# Shaping a nanobody against a bacterial transposase

The target was a bacterial transposase, or possibly one domain of it: MMIVPAGVKVHLALGHTDMRKGMDGLAVLVQEHLKKDPFSGHLFAFRGRKADTLKILFWDGNGLCLFTKRIDRGRFVWPRMQDPGSTLTLSPAQLAMLIEGIDWRSPERTWRPSLAG

The starting binder was a nanobody: EVQLVESGGGLVQPGGSLTLSCAASGSISTILQMAWYRQAPGKKRELVAEIQDDGSTKYMDSVKGRFTISRDNAKNSVYLQMNSLRAEDTAVYYCAAITLAPGRGLSDHWGQGTLVTVSS

Co-folded model of the target and the binder:
Amino acid sequence: MMIVPAGVKVHLALGHTDMRKGMDGLAVLVQEHLKKDPFSGHLFAFRGRKADTLKILFWDGNGLCLFTKRIDRGRFVWPRMQDPGSTLTLSPAQLAMLIEGIDWRSPERTWRPSLAG
Amino acid sequence: EVQLVESGGGLVQPGGSLTLSCAASGSISTILQMAWYRQAPGKKRELVAEIQDDGSTKYMDSVKGRFTISRDNAKNSVYLQMNSLRAEDTAVYYCAAITLAPGRGLSDHWGQGTLVTVSS
Repeated sequence: MMIVPAGVKVHLALGHTDMRKGMDGLAVLVQEHLKKDPFSGHLFAFRGRKADTLKILFWDGNGLCLFTKRIDRGRFVWPRMQDPGSTLTLSPAQLAMLIEGIDWRSPERTWRPSLAG
Repeated sequence: EVQLVESGGGLVQPGGSLTLSCAASGSISTILQMAWYRQAPGKKRELVAEIQDDGSTKYMDSVKGRFTISRDNAKNSVYLQMNSLRAEDTAVYYCAAITLAPGRGLSDHWGQGTLVTVSS
């Protein structure tokens, strides 16, 4: 679990993000589309279309940092509200729940039977 | 299970005002964000306004300065004050919420919609 200083917020970008972007591309996205400061010290979290990869961009005081995690099984659960430029604000504890791959088999996300015709 | 119920829609003349309300009920978790979307016939659903639990807001460009989103966390409610209404604001307006629950993670919820008609 990442240690986050008091007062730091997590801004989760809603929808999916082009995961080919590096840290400079994501910083532009934060500034231009999310209308937030990528150098604020806050964390900016992104998920791709496949939902198996999470990127977190942040300024640590002297450098721009990019944390990338790809999970082997399951997917990061993201809201289905896919409005570009919208964010969801999380606490550090809430971020920890997402990083650990919170129960992707829950009833609101469960597999539905598909009957072969 | 979370249920969102909209109210306050109706028929109004151009230049008029309406206030939409949305109340969340049921097994209420932490509500991280509430928002209003709208969908006119033959068009895609679009974000009108959103508000975070810290009070920060975002509006679509065409409603900026005319619409105001607010929330009352004690009542689990969100409001949309719509002023200077125009014919192009005619749509079904939907309340939306993103919740976080321990063990369940993030979930998105939608109301049934309330019709706003702006007609001379």

The site comprised a target loop around Pro79 and Met81, a strand from Thr87 to Leu90, nearby Lys9, and a helix bearing Gln94, Met97 and Leu98. Of the nanobody's three binding loops, CDR1 and CDR2 met the strand, while CDR3 reached from the target's loop to its helix. All structures and binding outcomes here came from computation, not experiment.

Numbering is sequential along each chain, with no antibody scheme, and residues belong to the binder unless marked as the target's. Each candidate was made from, and compared with, the best design so far, called the template.

## CDR1 and the edge of the site

The first candidate combined three swaps: Thr30 to Ile, Arg104 to Asp and Gly105 to Glu. Thr30, in CDR1, grazed target Gln94, while the two CDR3 residues had no lasting contact. Against the template, the swaps were predicted to leave the nanobody a poorer binder. It could not be placed reliably on the target, and no single swap could be blamed.

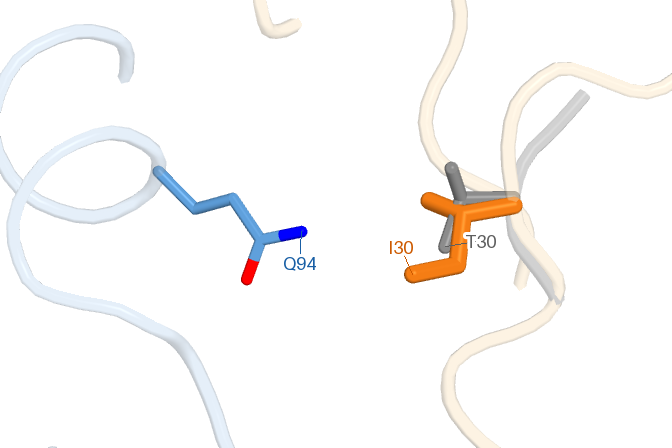
Thr30 to Ile near target Gln94, overlaid on the template's pose, with the old side chain gray, the new one orange and the target blue. These views use one predicted model apiece and draw its polar contacts as dashes; the text counts only contacts that most of the models share.

The next swap, Gln33 to Thr, changed a CDR1 residue that hydrogen-bonded to the backbone of target Thr87. The prediction made it a loser for binding the target. No dependable pose emerged, perhaps because the short, branched threonine could not reach as far toward the strand.

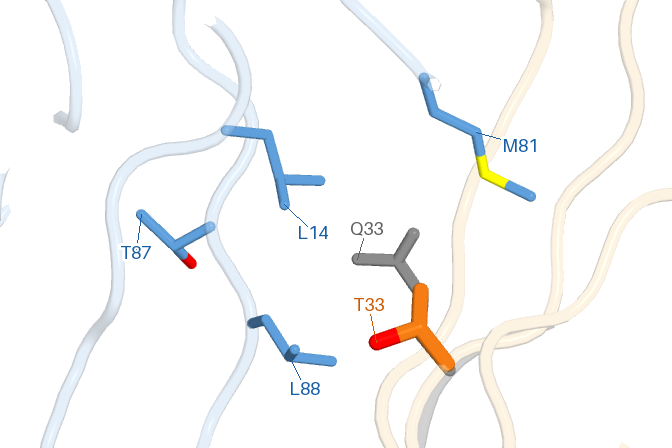
Gln33 to Thr, overlaid on the template's pose, with target Leu14, Met81, Thr87 and Leu88.

## CDR3 between the target's loop and helix

Asp108 to Asn altered a residue that lay against target Pro79, Arg80 and Met81 and hydrogen-bonded to the backbone of the latter two. The variant's predicted grip on the target loosened, and its placement became uncertain. Asparagine has nearly the shape of aspartate, so the negative charge, or the oxygen that was replaced, probably mattered beside this loop.

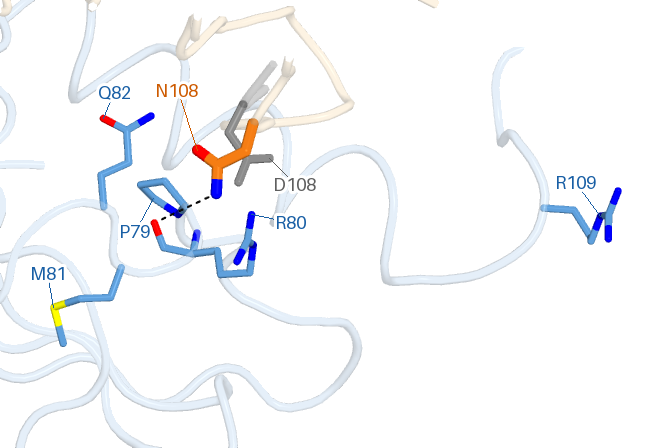
Asp108 to Asn, with target Pro79, Arg80, Met81 and Gln82.

Leu106 to Val shortened a side chain that rested on target Pro79, Leu88 and Leu98. Predicted binding improved, and this candidate became the template. Val106 kept target Pro79 and Leu98 but traded Leu88 for Val77 and Trp78, while the binder's Pro102 gained contact with target Met97. The smaller hydrophobic side chain may have let CDR3 settle more snugly.

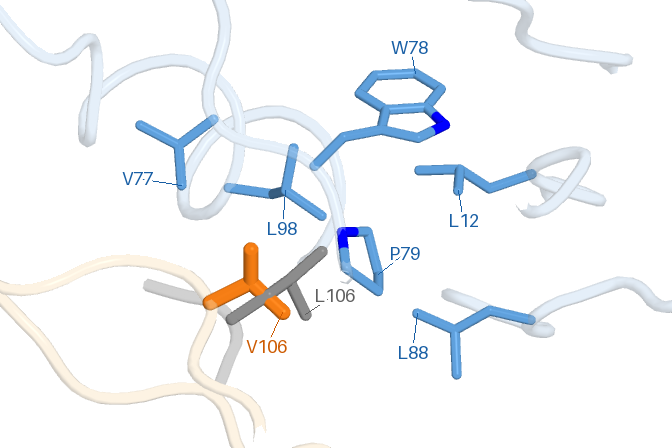
Leu106 to Val among target Val77, Trp78, Pro79, Leu88 and Leu98.

Leu100 to Asp placed a charge where leucine had leaned on target Gln94, Met97 and Leu98. Compared with the template, the result was predicted to be a far poorer binder. No trustworthy pose was found. A carboxylate is costly to remove from water, and this largely nonpolar helix face probably offered little in return.

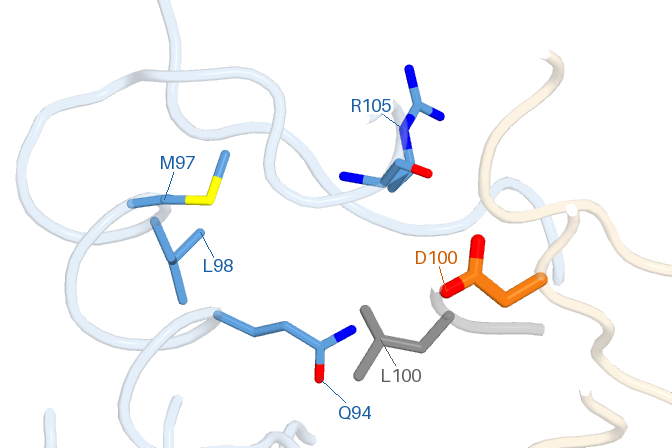
Leu100 to Asp, with target Gln94, Met97, Leu98 and Arg105.

## Contacts along the helix and around target Met81

Thr30 to Ile was then tried alone, at the CDR1 position that skimmed target Gln94. It was a predicted winner for binding and joined Val106 in the template. Ile30 packed against target Met97, and Leu32 picked up target Gln94. Isoleucine likely suited the methionine better than the small, polar threonine did. This suggested that the first candidate had suffered from one or both acidic swaps, although the template had changed in between.

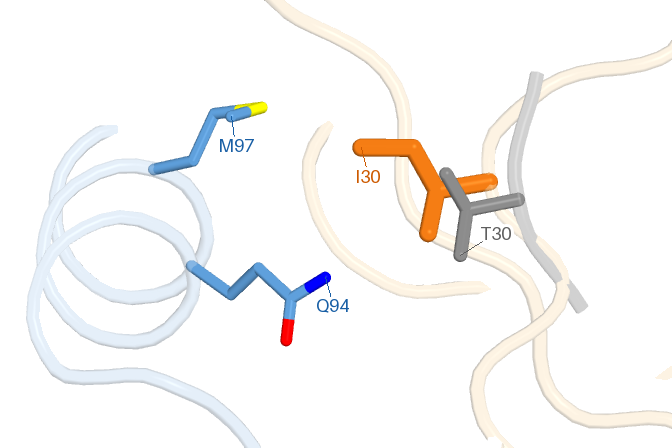
Thr30 to Ile beside target Gln94 and Met97.

Another candidate combined Ile30 to Asp, Gly105 to His and Asp108 to Leu. Ile30 had touched target Met97, Gly105 had brushed target Met97 and Gly101, and Asp108 had bonded to the target loop's backbone. The modelled grip loosened greatly, leaving no reliable pose. Leucine's side chain cannot form hydrogen bonds, and aspartate is a poor partner for methionine, but these possible causes could not be separated.

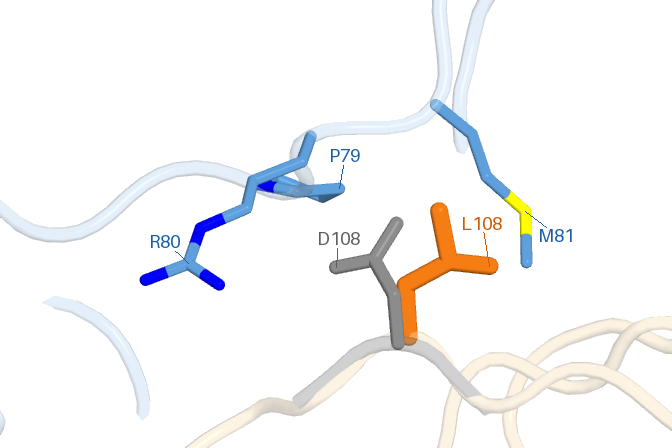
Asp108 to Leu, overlaid on the template's pose, with target Pro79, Arg80 and Met81.

Ile98 to Met changed a CDR3 residue nestled among target Pro79, Met81 and Leu88. Computed binding worsened sharply, and the new contacts could not be established. Both residues are hydrophobic, so shape was the likely issue: the longer, more flexible methionine may have fitted poorly where branched isoleucine had sat.

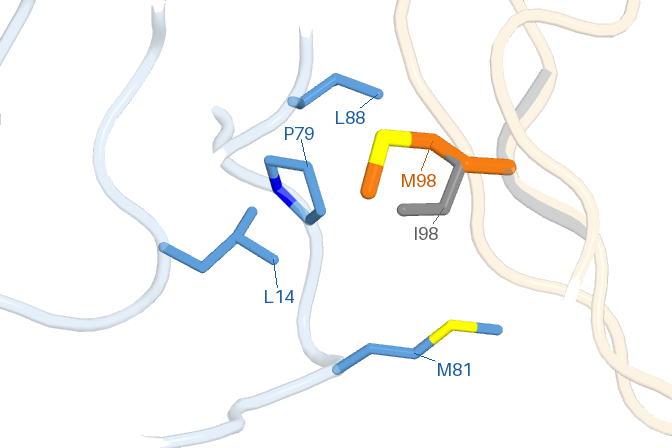
Ile98 to Met, overlaid on the template's pose, with target Leu14, Pro79, Met81 and Leu88.

## CDR1 and CDR2 along the target's strand

Glu50 to Asp shortened a CDR2 residue that lightly touched target Ser86 and Thr87. Against the template, this swap was predicted to leave a much poorer binder. Its pose was unresolved, and such faint original contacts did not explain so large a loss.

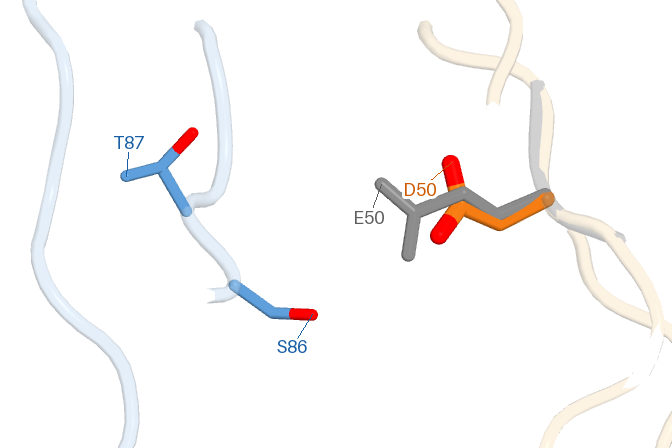
Glu50 to Asp, overlaid on the template's pose, with target Ser86 and Thr87.

The following candidate combined Gln33 to Arg, Glu50 to Asp and Asp53 to Asn. In the template, Gln33 lay against target Leu88, Glu50 grazed target Ser86 and Thr87, and Asp53 just reached target Gln94. The combination was a predicted winner by a wide margin, and all three swaps entered the template.

Arg33 packed against target Leu14 and Leu88 and formed a salt bridge with target Asp83. Asp50 remained marginal, and Asn53 had no stable partner. Gln52 gained packing with target Leu88 and Lys58 bonded to the backbone of target Gly85, while Ile30 lost target Met97 and Leu32 lost target Gln94. Arginine's long stem and positive tip plausibly suited leucines lying beside an acid, but no candidate isolated that swap. Notably, Glu50 to Asp, so unfavorable alone, was accommodated in this company.

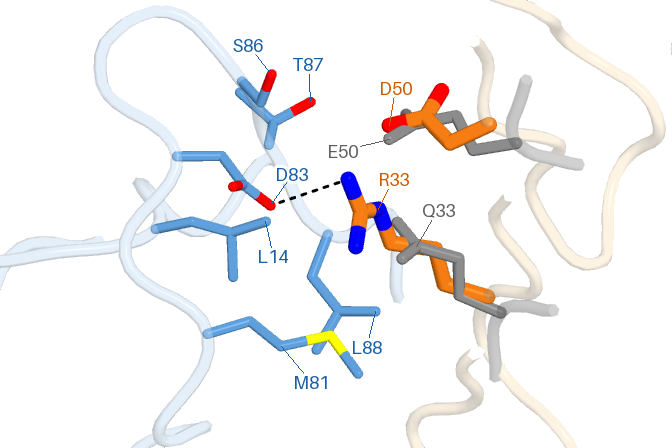
Gln33 to Arg and Glu50 to Asp, with target Leu14, Asp83, Ser86, Thr87 and Leu88.

## Across the binding face

Lys58 to Asn, Ala97 to Met and Asp108 to Leu came together next. Lys58, in CDR2, had bonded to the backbone of target Gly85, while in CDR3 Ala97 had skimmed target Met81 and Asp108 had held the backbone of target Arg80 and Met81. The predicted grip loosened severely, with no clear placement. Lost backbone hydrogen bonds were a plausible cause, though added bulk at position 97 could also have contributed.

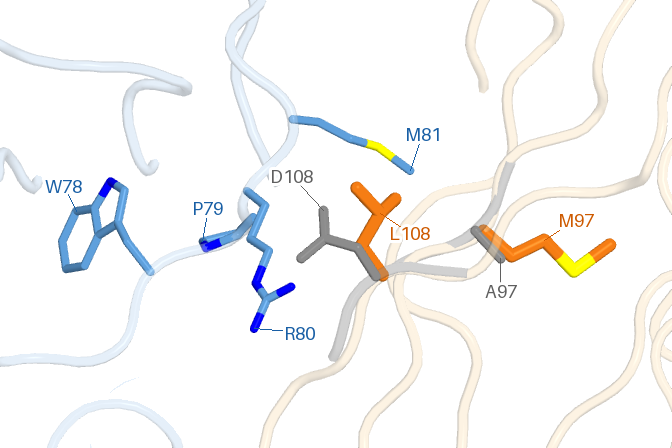
Asp108 to Leu and Ala97 to Met, overlaid on the template's pose, with target Trp78 through Met81.

Another candidate carried Ile30 to Gln, Ala96 to Leu and Pro102 to Leu. Ile30 by then only brushed target Gln94, while Ala96 and Pro102, in CDR3, rested on target Met81 and Met97 respectively. Predicted binding worsened greatly. Both leucines kept those partners, and Gln30 hydrogen-bonded to target Gln94. However, Arg33 lost target Leu14, framework Leu47 lost target Asp83, and Ile98 lost target Met81. Extra bulk or a reshaped CDR3 may have shifted the binder, costing more than the new bond supplied.

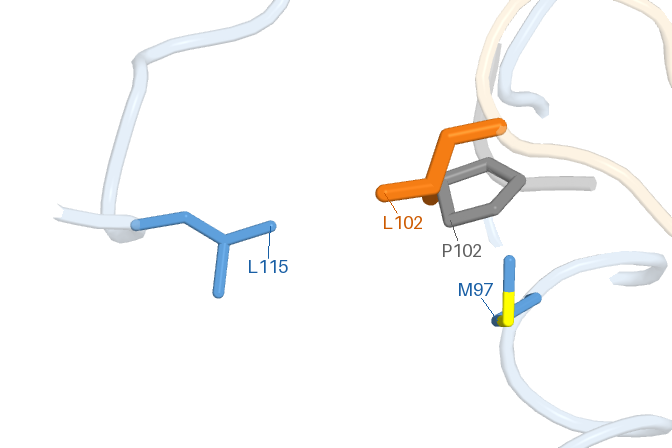
Pro102 to Leu, with the template overlaid on the new pose, beside target Met97 and Leu115.

Lys58 to Arg, Leu100 to Val and Asp108 to Phe changed the residues that met, respectively, the target's Gly85, its helix, and its loop from Pro79 to Met81. Relative to the template, they were predicted to make a far poorer binder. No pose could be trusted. Phenylalanine could not replace aspartate's hydrogen bonds, and valine may have fallen short of the helix, but each swap's share was unknown.

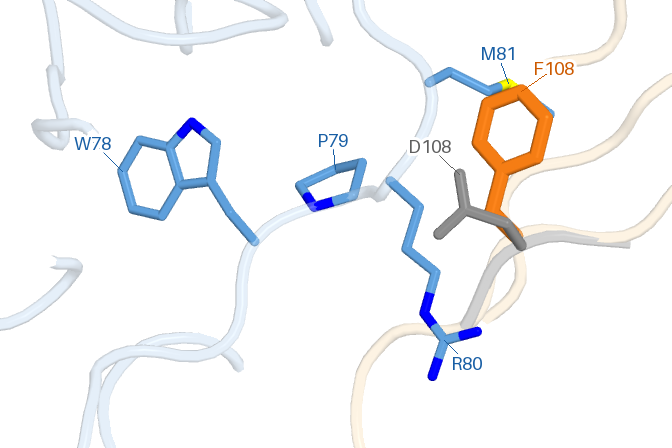
Asp108 to Phe, overlaid on the template's pose, with target Trp78 through Met81.

Leu32 to Tyr, Ala96 to Ser and Leu100 to Ile altered three nonpolar residues. Leu32 had packed against target Leu88 and Leu90, Ala96 against target Met81, and Leu100 against the helix. The set was a heavy loser for predicted binding, and its position on the target was uncertain. New hydroxyl groups on nonpolar surfaces, tyrosine's size or isoleucine's different branching could each have disturbed the fit.

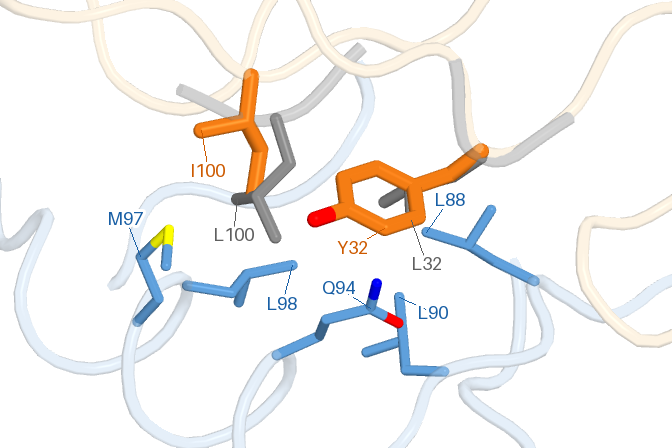
Leu100 to Ile and Leu32 to Tyr, overlaid on the template's pose, with target Leu88, Leu90, Gln94, Met97 and Leu98.

## Around target Leu88

Val106 to Leu restored the starting residue where valine touched target Val77, Trp78, Pro79 and Leu98. The modelled grip loosened. Leucine regained target Leu88 but gave up target Val77 and Trp78. Valine was thus favored in two different templates, which supported the inference that it fitted this stretch of the target's loop better.

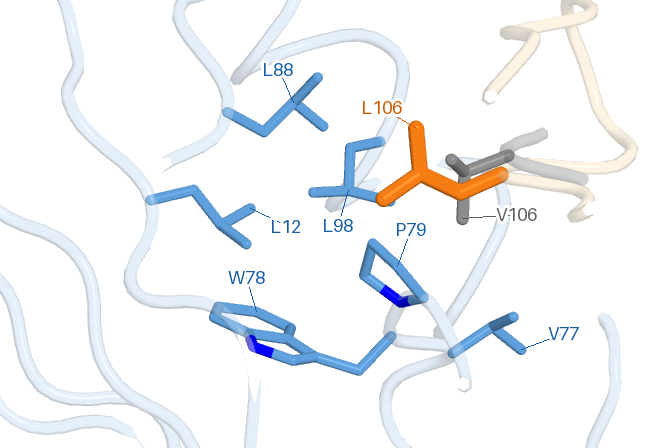
Val106 to Leu among target Val77, Trp78, Pro79, Leu88 and Leu98.

Gln52 to Ser shortened a CDR2 residue that hydrogen-bonded to the backbone of target Thr87 and Thr89 and lay against target Leu88 and Thr89. Predicted binding worsened. Ser52 only grazed target Thr89, so although it was polar, it was probably too short to bond to the strand.

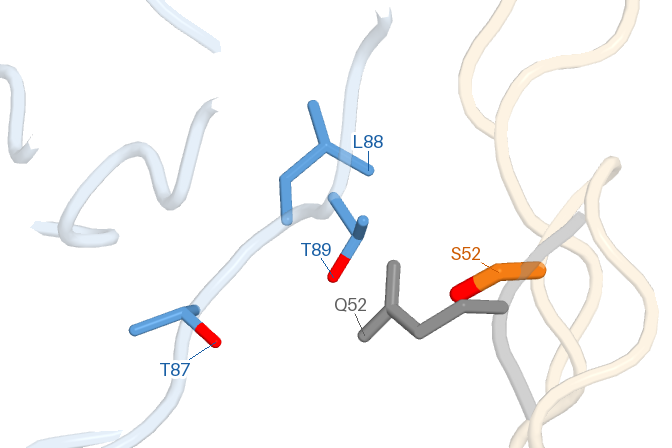
Gln52 to Ser beside target Thr87, Leu88 and Thr89.

## The whole interface

The best design overall was the template that emerged from the tenth candidate: EVQLVESGGGLVQPGGSLTLSCAASGSISIILRMAWYRQAPGKKRELVADIQNDGSTKYMDSVKGRFTISRDNAKNSVYLQMNSLRAEDTAVYYCAAITLAPGRGVSDHWGQGTLVTVSS

It carried Thr30 to Ile, Gln33 to Arg, Glu50 to Asp, Asp53 to Asn and Leu106 to Val. It was predicted to bind far better than the starting nanobody, and its interface was modelled with confidence.

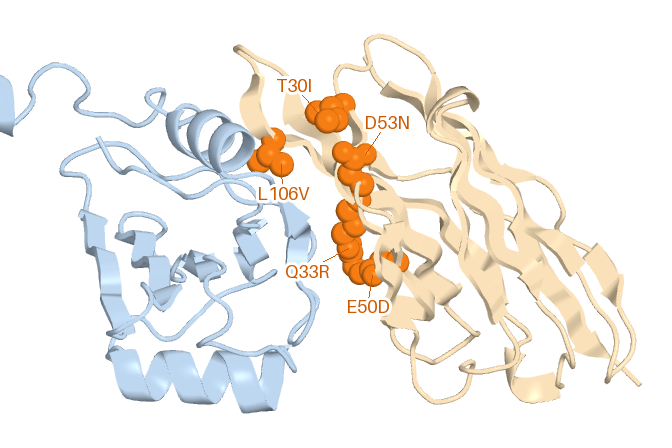
The final complex, with the target pale blue, the binder pale orange and the side chains that differ from the start as orange spheres.

The predictions favored closely fitted hydrophobic side chains: Leu32 on the target's strand, Ala96 and Ile98 at target Met81, Leu100 and Pro102 on the helix, and valine rather than leucine at 106. From the framework, Tyr37 and Trp110 also covered target Met81, and Tyr37 and Leu47 met target Asp83. Ile30 helped when introduced, though its packing later faded.

Around this core, they favored polar groups able to reach the target's backbone, namely Gln52, Lys58 and Asp108. Charges were paired, Asp54 with target Lys9 and Arg33 with target Asp83, although Arg33 was tested only alongside Asp50 and Asn53.

The predictions argued against an acid at 100, methionine at 98, short side chains at 33 or 52, and Asp50 on its own. Every candidate that replaced Asp108 or Ala96 also fared worse, although only the swap of Asp108 to Asn was tested alone. Against this target, the computed preference was for particular lengths and shapes, and chemical similarity was no assurance of a safe swap.